# Shaping a minibinder against a lipocalin-like protein

The target was a lipocalin-like protein from Flavobacteriaceae, possibly a single domain of it, and the binder was a 67-residue miniprotein.

Target sequence: MKNSLFFLVLLLITTSCTKSEMEDATLLIGIWERTSSTEISSSVDRLVFKSDYSGIKINTINHKSGEVISNASSFKWNLSDESVVLSSEDNSPFATYVLDSEEELKLSSIDEMPYIKVSDTVLNY

Starting design: DLEKILEALFQIFPFFDSDKLIAVRKIAELPHDKDSATLRFELDGKEVTAEIKQNEGSVQARYRFDN

Co-folded model of the target and the binder:
Amino acid sequence: MKNSLFFLVLLLITTSCTKSEMEDATLLIGIWERTSSTEISSSVDRLVFKSDYSGIKINTINHKSGEVISNASSFKWNLSDESVVLSSEDNSPFATYVLDSEEELKLSSIDEMPYIKVSDTVLNY
Amino acid sequence: DLEKILEALFQIFPFFDSDKLIAVRKIAELPHDKDSATLRFELDGKEVTAEIKQNEGSVQARYRFDN
Repeated sequence: MKNSLFFLVLLLITTSCTKSEMEDATLLIGIWERTSSTEISSSVDRLVFKSDYSGIKINTINHKSGEVISNASSFKWNLSDESVVLSSEDNSPFATYVLDSEEELKLSSIDEMPYIKVSDTVLNY
Repeated sequence: DLEKILEALFQIFPFFDSDKLIAVRKIAELPHDKDSATLRFELDGKEVTAEIKQNEGSVQARYRFDN
């Protein structure tokens, strides 16, 4: 009797874990932004996650002098256990983020502002 | 490669709120070399000059807005 209940609980747990990982990957796909400011500039960092495990990183600085500088580069990503690893084209990892339960992307080890999702679509990318 | 620089510019455009973007003029009107170009276009009713430079695996654009 107890063995049957134990197996049922195990099945429910495993199903929930699998569903959560698929939901995390679906949640990740889209456009995420982080903003910051200094006395002389403001910046927006954008991460674009595509369904083919590619992505685009864009960093834009708006100088109060009126100049805007944007840098764009491509990356590959991998999601495992709520950790998102970003790699360059040669598969060298350069950043690790954690996708938390409040839909924020945070660097795993530092006190920077989190990325917030701003779009579920990446059609312009 | 200049064509890849231009493609990367289009990847940056959505950052500026894409429903306000205006068609980009061809860069044949401006001097350029292999890894850089200067473009002029309109964004949200303002004339913009963009200096675009390609670096190993990335693209940088520097924008100046004219009124």

No binder here was made or assayed, so all structures and effects on binding are predictions.

The starting design lay with its third strand alongside a target strand. Binder Val59, Ala61 and Tyr63 made backbone hydrogen bonds with target Ala72, Ser70 and Val68, respectively. Binder Gln60 hydrogen-bonded to target Asn71, and binder Arg62 formed a salt bridge with target Glu67. From the binder's first helix, Ile12 rested on target Ser70 and Ala72.

Each candidate was built from the best design so far and compared with it. All mutations were in the binder, and target residues are identified as such.

## Candidate 1

I'd call Gly57 to His, Val59 to Ala and Arg62 to Lys a predicted winner for binding. Loop residue Gly57 had only grazed the target, whereas histidine made a backbone hydrogen bond with target Ser74 and leaned on target Glu89. In the third strand, Ala59 kept its backbone bond, while Lys62 gave up the salt bridge but stayed against target Ile69. The longer strand pairing may have helped, though no mutation was tested alone. All three were carried forward.

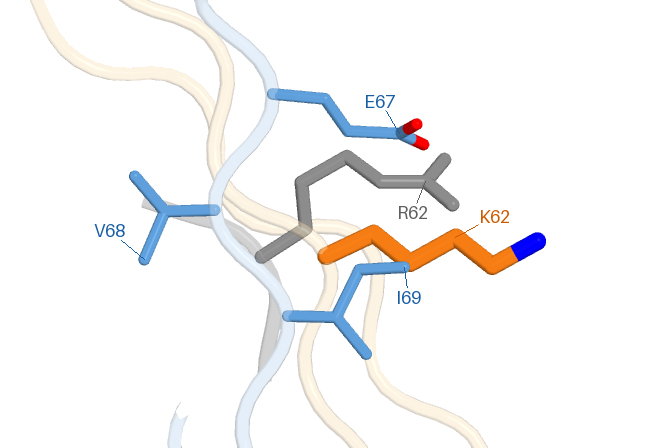
Arg62 to Lys near target Glu67, Val68 and Ile69, with the old side chain gray, the new one orange and target residues blue. Here and below, any dashes link polar atoms that lie close in one sampled model; the text counts only contacts that most of the models share.

## Candidate 2

With Lys4 to Leu, Glu7 to Gln and Tyr63 to Leu, predicted affinity improved. The binder shifted its pose. In the first helix, Lys4 had touched target Tyr125, while leucine settled against target Ile56, Ala72 and Ser73, a largely nonpolar patch suited to it. Gln7 reached target Ile56 and Tyr125, where glutamate had made no lasting contact. Leu63 preserved the backbone bond to target Val68.

Binder Ala8 also gained a hydrogen bond to target Ser70, and Gln11 one to the backbone of target Val44. Closer seating of the helix plausibly explained the gain, and the whole set was kept.

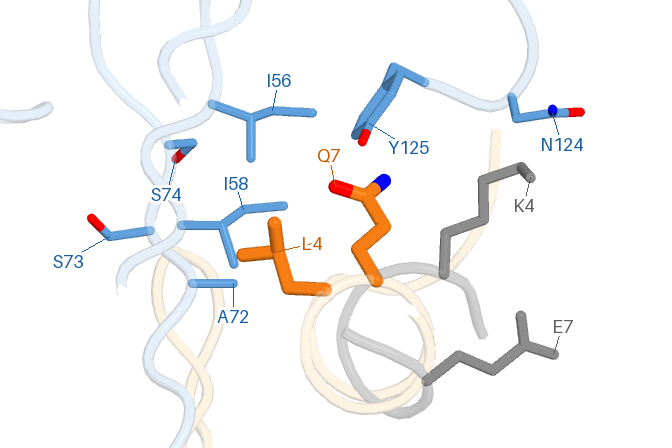
Lys4 to Leu and Glu7 to Gln near target Ile56, Ala72, Ser73 and Tyr125, with the old binder overlaid on the new pose.

## Candidate 3

Gln11 to Leu rendered the binder far less potent in the prediction. From the first helix, glutamine had hydrogen-bonded to target Thr60 and to the backbone of target Val44 and Ile58. Leucine's side chain cannot make such bonds, and it lay on target Ala72 instead. The pose moved, and Leu4 and Gln7 lost contacts, suggesting that the amide had anchored the helix. Gln11 stayed.

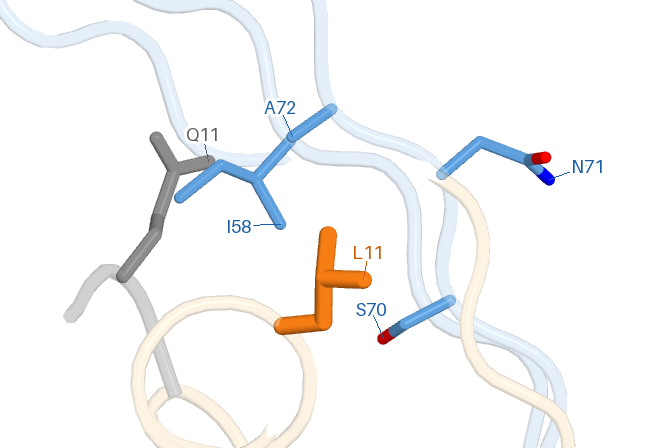
Gln11 to Leu near target Ile58, Ser70 and Ala72, with the old binder overlaid on the new pose.

## Candidate 4

I'd call Gln11 to Glu, Lys62 to Asp and Phe65 to Leu a heavy loser for predicted binding. No reliable pose emerged, so the new contacts were unknown. Glutamate lacks the amide hydrogens that glutamine can donate to a backbone, and aspartate could have repelled target Glu67, which Lys62 had touched. Phe65 had paired through its backbone with target Gly66. The cause could not be isolated, and all three were dropped.

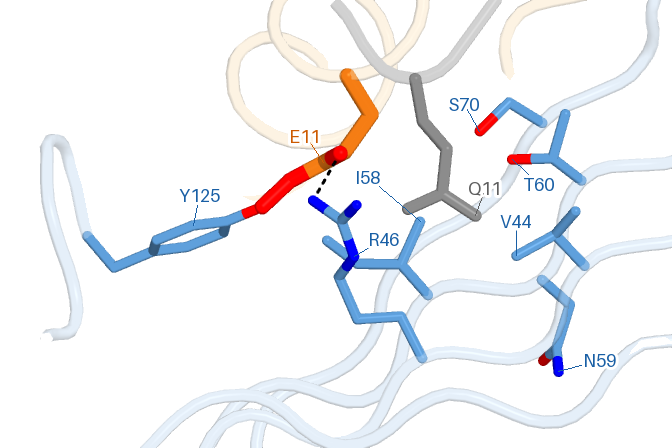
Gln11 to Glu, with target Val44, Arg46, Ile58 and Thr60.

## Candidate 5

For Pro14 to Arg, Leu39 to Phe and Arg40 to His, computed affinity rose. Pro14, in the first helix, had made no steady contact. Arginine formed a salt bridge with target Glu33 and lay across target Val44, although it also approached the like charge of target Arg46. Positions 39 and 40, in the first strand, had no lasting target contact before or after. Arg14 was therefore the likeliest contributor, but all three went forward together.

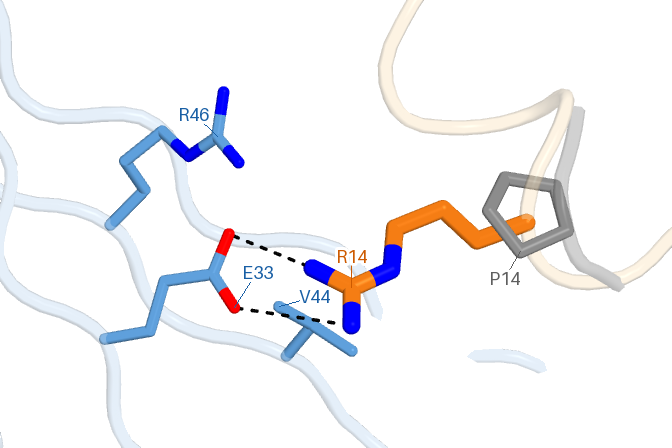
Pro14 to Arg, with target Glu33, Val44 and Arg46.

## Candidate 6

Phe16 to Tyr, Ser58 to Gly and Phe65 to Pro left the binder much less potent, as modelled. Loop residue 16 stayed on target Val68 and added a hydrogen bond to the backbone of target Gly66. Gly58 largely lost serine's contact with target Ser73. Pro65, which has no backbone amide hydrogen, lost the pairing with target Gly66, and hydrogen bonds from His57 and Gln11 also disappeared. Flexible glycine and constrained proline may have frayed the strand at both ends. The set was discarded.

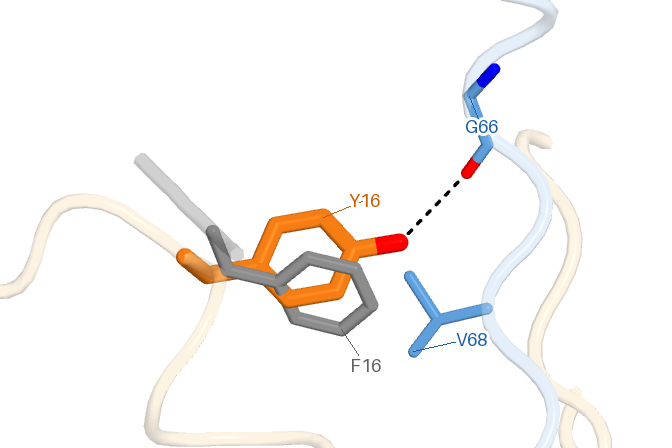
Phe16 to Tyr, with target Gly66 and Val68.

## Candidate 7

I'd call Phe16 to Tyr, Asp35 to Ala and Ala61 to Val neutral for predicted binding. Tyr16 lay on target Val68 as phenylalanine had, loop position 35 remained out of contact, and Val61 kept the backbone bond to target Ser70. Leu63 gained contact with target Val68, while Gln11 lost its bonds to target Val44 and Thr60. Gains and losses may have cancelled, and the best design so far was unchanged.

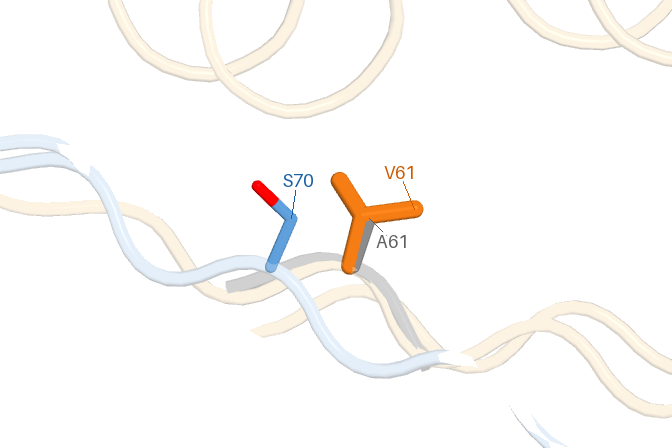
Ala61 to Val, with target Ser70.

## Candidate 8

With Leu4 to Phe, expected affinity diminished. Leucine had rested on target Ala72 and Ser73, whereas the ring lay on target Ile56, and Gln11 lost its hydrogen bond to target Thr60. The larger, stiffer side chain probably fitted this patch less well and disturbed the helix. Leu4 was retained.

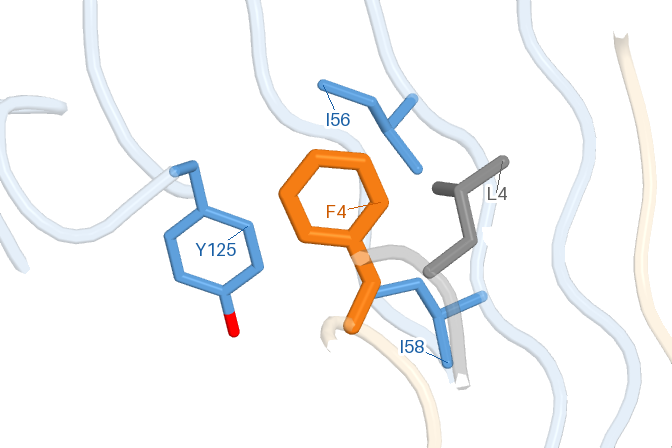
Leu4 to Phe near target Ile56, Ile58 and Tyr125, with the old binder overlaid on the new pose.

## Candidate 9

Phe16 to Tyr, on its own, rendered the binder more potent in the prediction. Phenylalanine had touched target Val68, but tyrosine made no steady contact, and Lys20 from the binder's second helix met that valine instead. These contacts did not clearly explain the gain. The mutation was carried forward, and its result suggested that the accompanying changes had held back candidates 6 and 7.

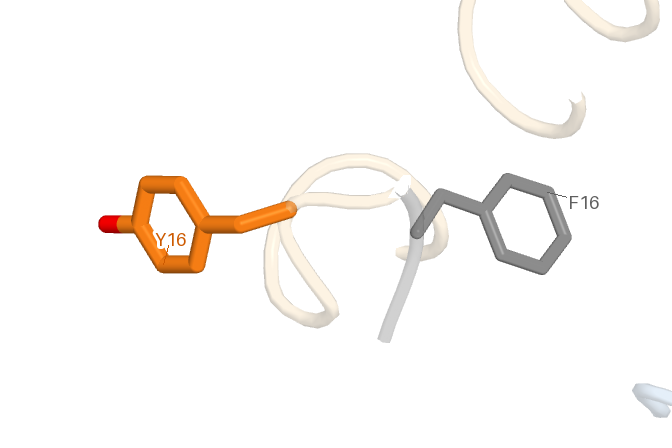
Phe16 to Tyr, with the old binder overlaid on the new pose and no target residue near enough to draw.

## Candidate 10

I'd call Leu4 to Pro, Arg14 to Gln and Arg64 to Phe a major loser for modelled binding. Pro4 touched only target Ala72, giving up target Ile56 and Ser73, and proline can also distort a helix. Uncharged Gln14 lost the salt bridge to target Glu33 and only brushed target Val44. Phe64 came to rest on target Glu67, which Lys62 no longer touched. Either helix mutation could have been costly, and none of the three was kept.

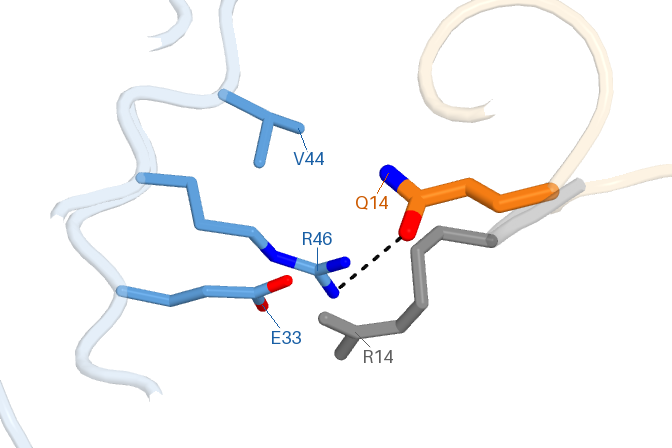
Arg14 to Gln near target Glu33, Val44 and Arg46, with the old binder overlaid on the new pose.

## Candidate 11

Under Ser58 to Lys, predicted affinity fell. The small serine in the third strand had sat against target Ser73, while the long lysine only skimmed target Ala72 and Ser73. Tyr16 also replaced Lys20 on target Val68. Losing serine's close fit was a plausible cause, and Ser58 stayed.

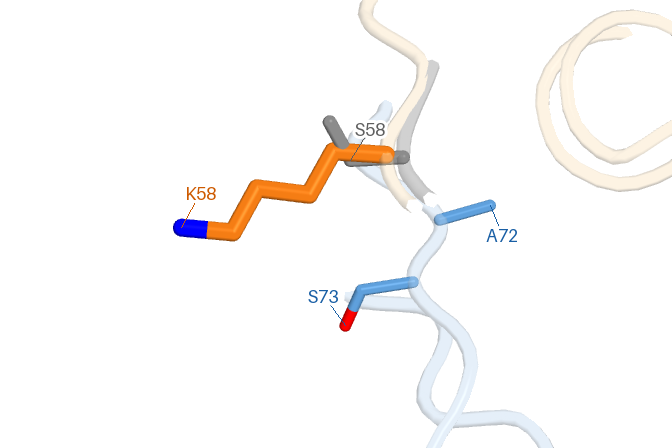
Ser58 to Lys, with target Ala72 and Ser73.

## Candidate 12

Ile12 to Tyr, Phe15 to Leu and Phe65 to Tyr made the binder far less potent by prediction. In the first helix, Ile12 had contacted target Val68 and Ser70, and Phe15 had spread across target Ser42, Ser43, Val44, Thr60 and Asn62. Neither replacement held a steady contact, and Arg14 lost its salt bridge. Tyr65 preserved the backbone bond to target Gly66, so the damage probably came from the helix, with tyrosine too bulky or leucine too small. The set was rejected.

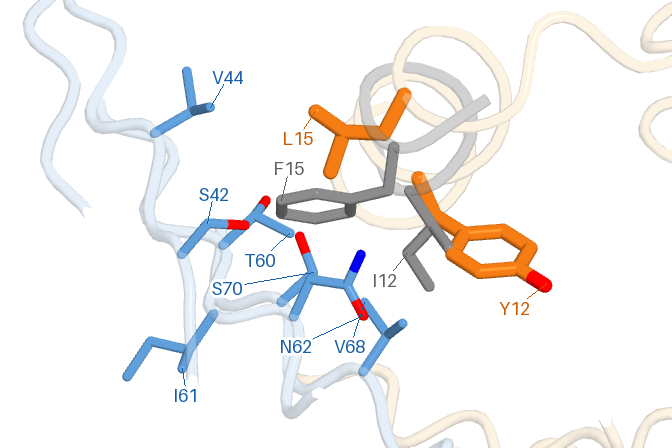
Phe15 to Leu and Ile12 to Tyr, with target Ser42, Val44, Thr60, Asn62, Val68 and Ser70.

## Candidate 13

I'd call Ile12 to His, Lys20 to Tyr and Ser58 to Gln a loser by a wide margin for computed binding. The pose shifted, and His12 lay on target Val44, Ile58 and Thr60 in place of isoleucine's partners. Tyr20 lost target Val68, while Gln58 still touched target Ser73. Leu4 and Gln7 both shed contacts. A ring at position 12 may again have unseated the helix, although this was not isolated. Nothing was carried forward.

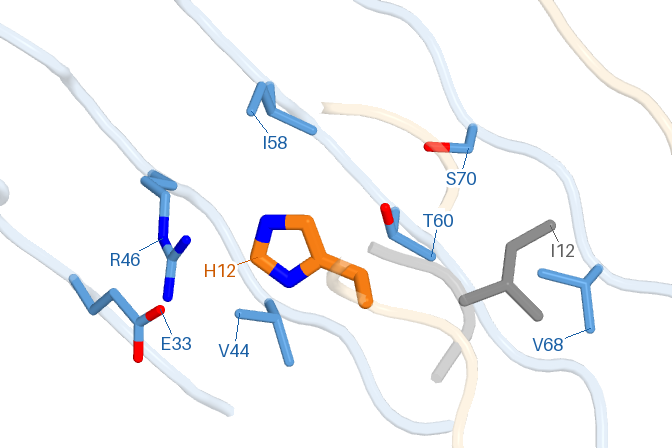
Ile12 to His, with target Val44, Ile58, Thr60, Val68 and Ser70.

## Candidate 14

For Ala61 to Val alone, modelled affinity declined. The backbone bond to target Ser70 survived. Tyr16 gained a hydrogen bond to target Asn62 and took over from Lys20 on target Val68. The contacts gave no clear reason for the decline, and Ala61 was kept.

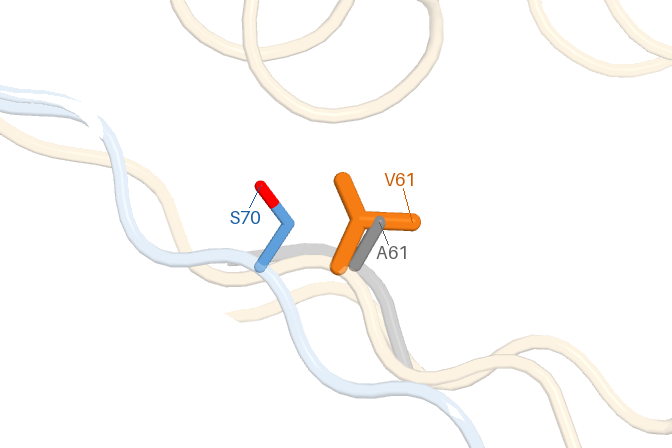
Ala61 to Val, with target Ser70.

## Candidate 15

Gln11 to Met rendered the binder much less potent in the model. Methionine replaced none of glutamine's hydrogen bonds and found no steady contact. The pose moved, Leu4 left target Ala72 and Ser73, and Ala8 lost its bond to target Ser70. As with leucine, a nonpolar side chain apparently could not stand in for the amide, so Gln11 remained.

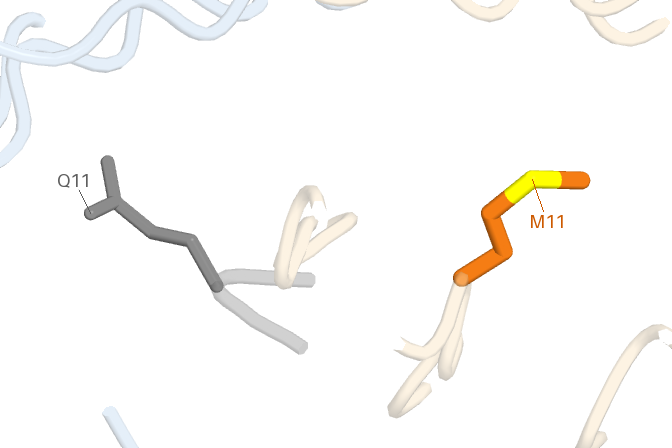
Gln11 to Met, with the old binder overlaid on the new pose and no target residue near enough to draw.

## Candidate 16

I'd call Lys20 to Ile, Ala50 to Leu and Ala61 to Val neutral for expected binding. Ile20 left target Val68, which Tyr16 picked up. Position 50, in the second strand, remained out of contact, and Val61 kept its backbone bond. Phe15 lost target Ser42, Ser43 and Val44. The contacts did not explain why this set broke even when Val61 alone had not. It was not adopted.

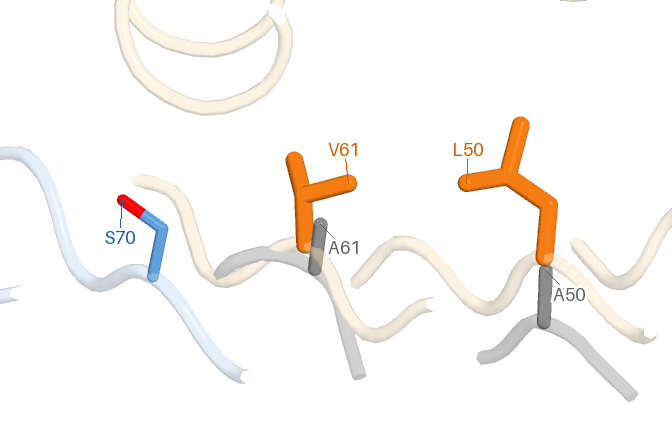
Ala61 to Val and Ala50 to Leu, with target Ser70.

## What the target wants from a binder

The best design overall was candidate 9, which included the mutations of candidates 1, 2 and 5. It was predicted to bind far better than the start, with a confidently modelled interface.

Final design: DLELILQALFQIFRFYDSDKLIAVRKIAELPHDKDSATFHFELDGKEVTAEIKQNEHSAQAKLRFDN

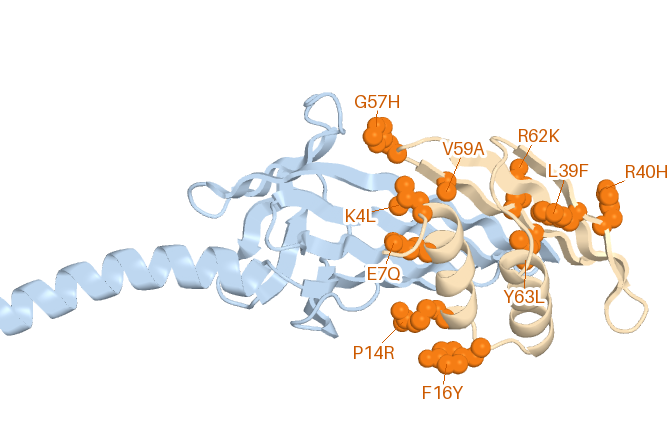
The final complex, with the target pale blue, the binder pale orange and side chains that differ from the start as orange spheres.

The predictions favored a binder strand whose backbone paired with the target from Gly66 to Ser74, through binder positions 57, 59, 61, 63 and 65. Small side chains suited this strand, with serine preferred to lysine at 58 and alanine to valine at 61 in single mutations.

On the first helix, the clearest preference was for glutamine at 11, bonding to target Thr60 and the nearby backbone. Leucine suited position 4, against target Ile56 and Ala72. Evidence from combined mutations supported Gln7, branched nonpolar Ile12, positively charged Arg14 beside target Glu33, and the broad ring of Phe15. Tyrosine was favored at loop position 16, for reasons that remained unclear.

The predictions argued against nonpolar replacements at 11 and phenylalanine at 4. Less certainly, because they came in combinations, they also disfavored rings at 12, acidic residues at 11 or 62, proline at 4, and glycine or proline in the pairing strand.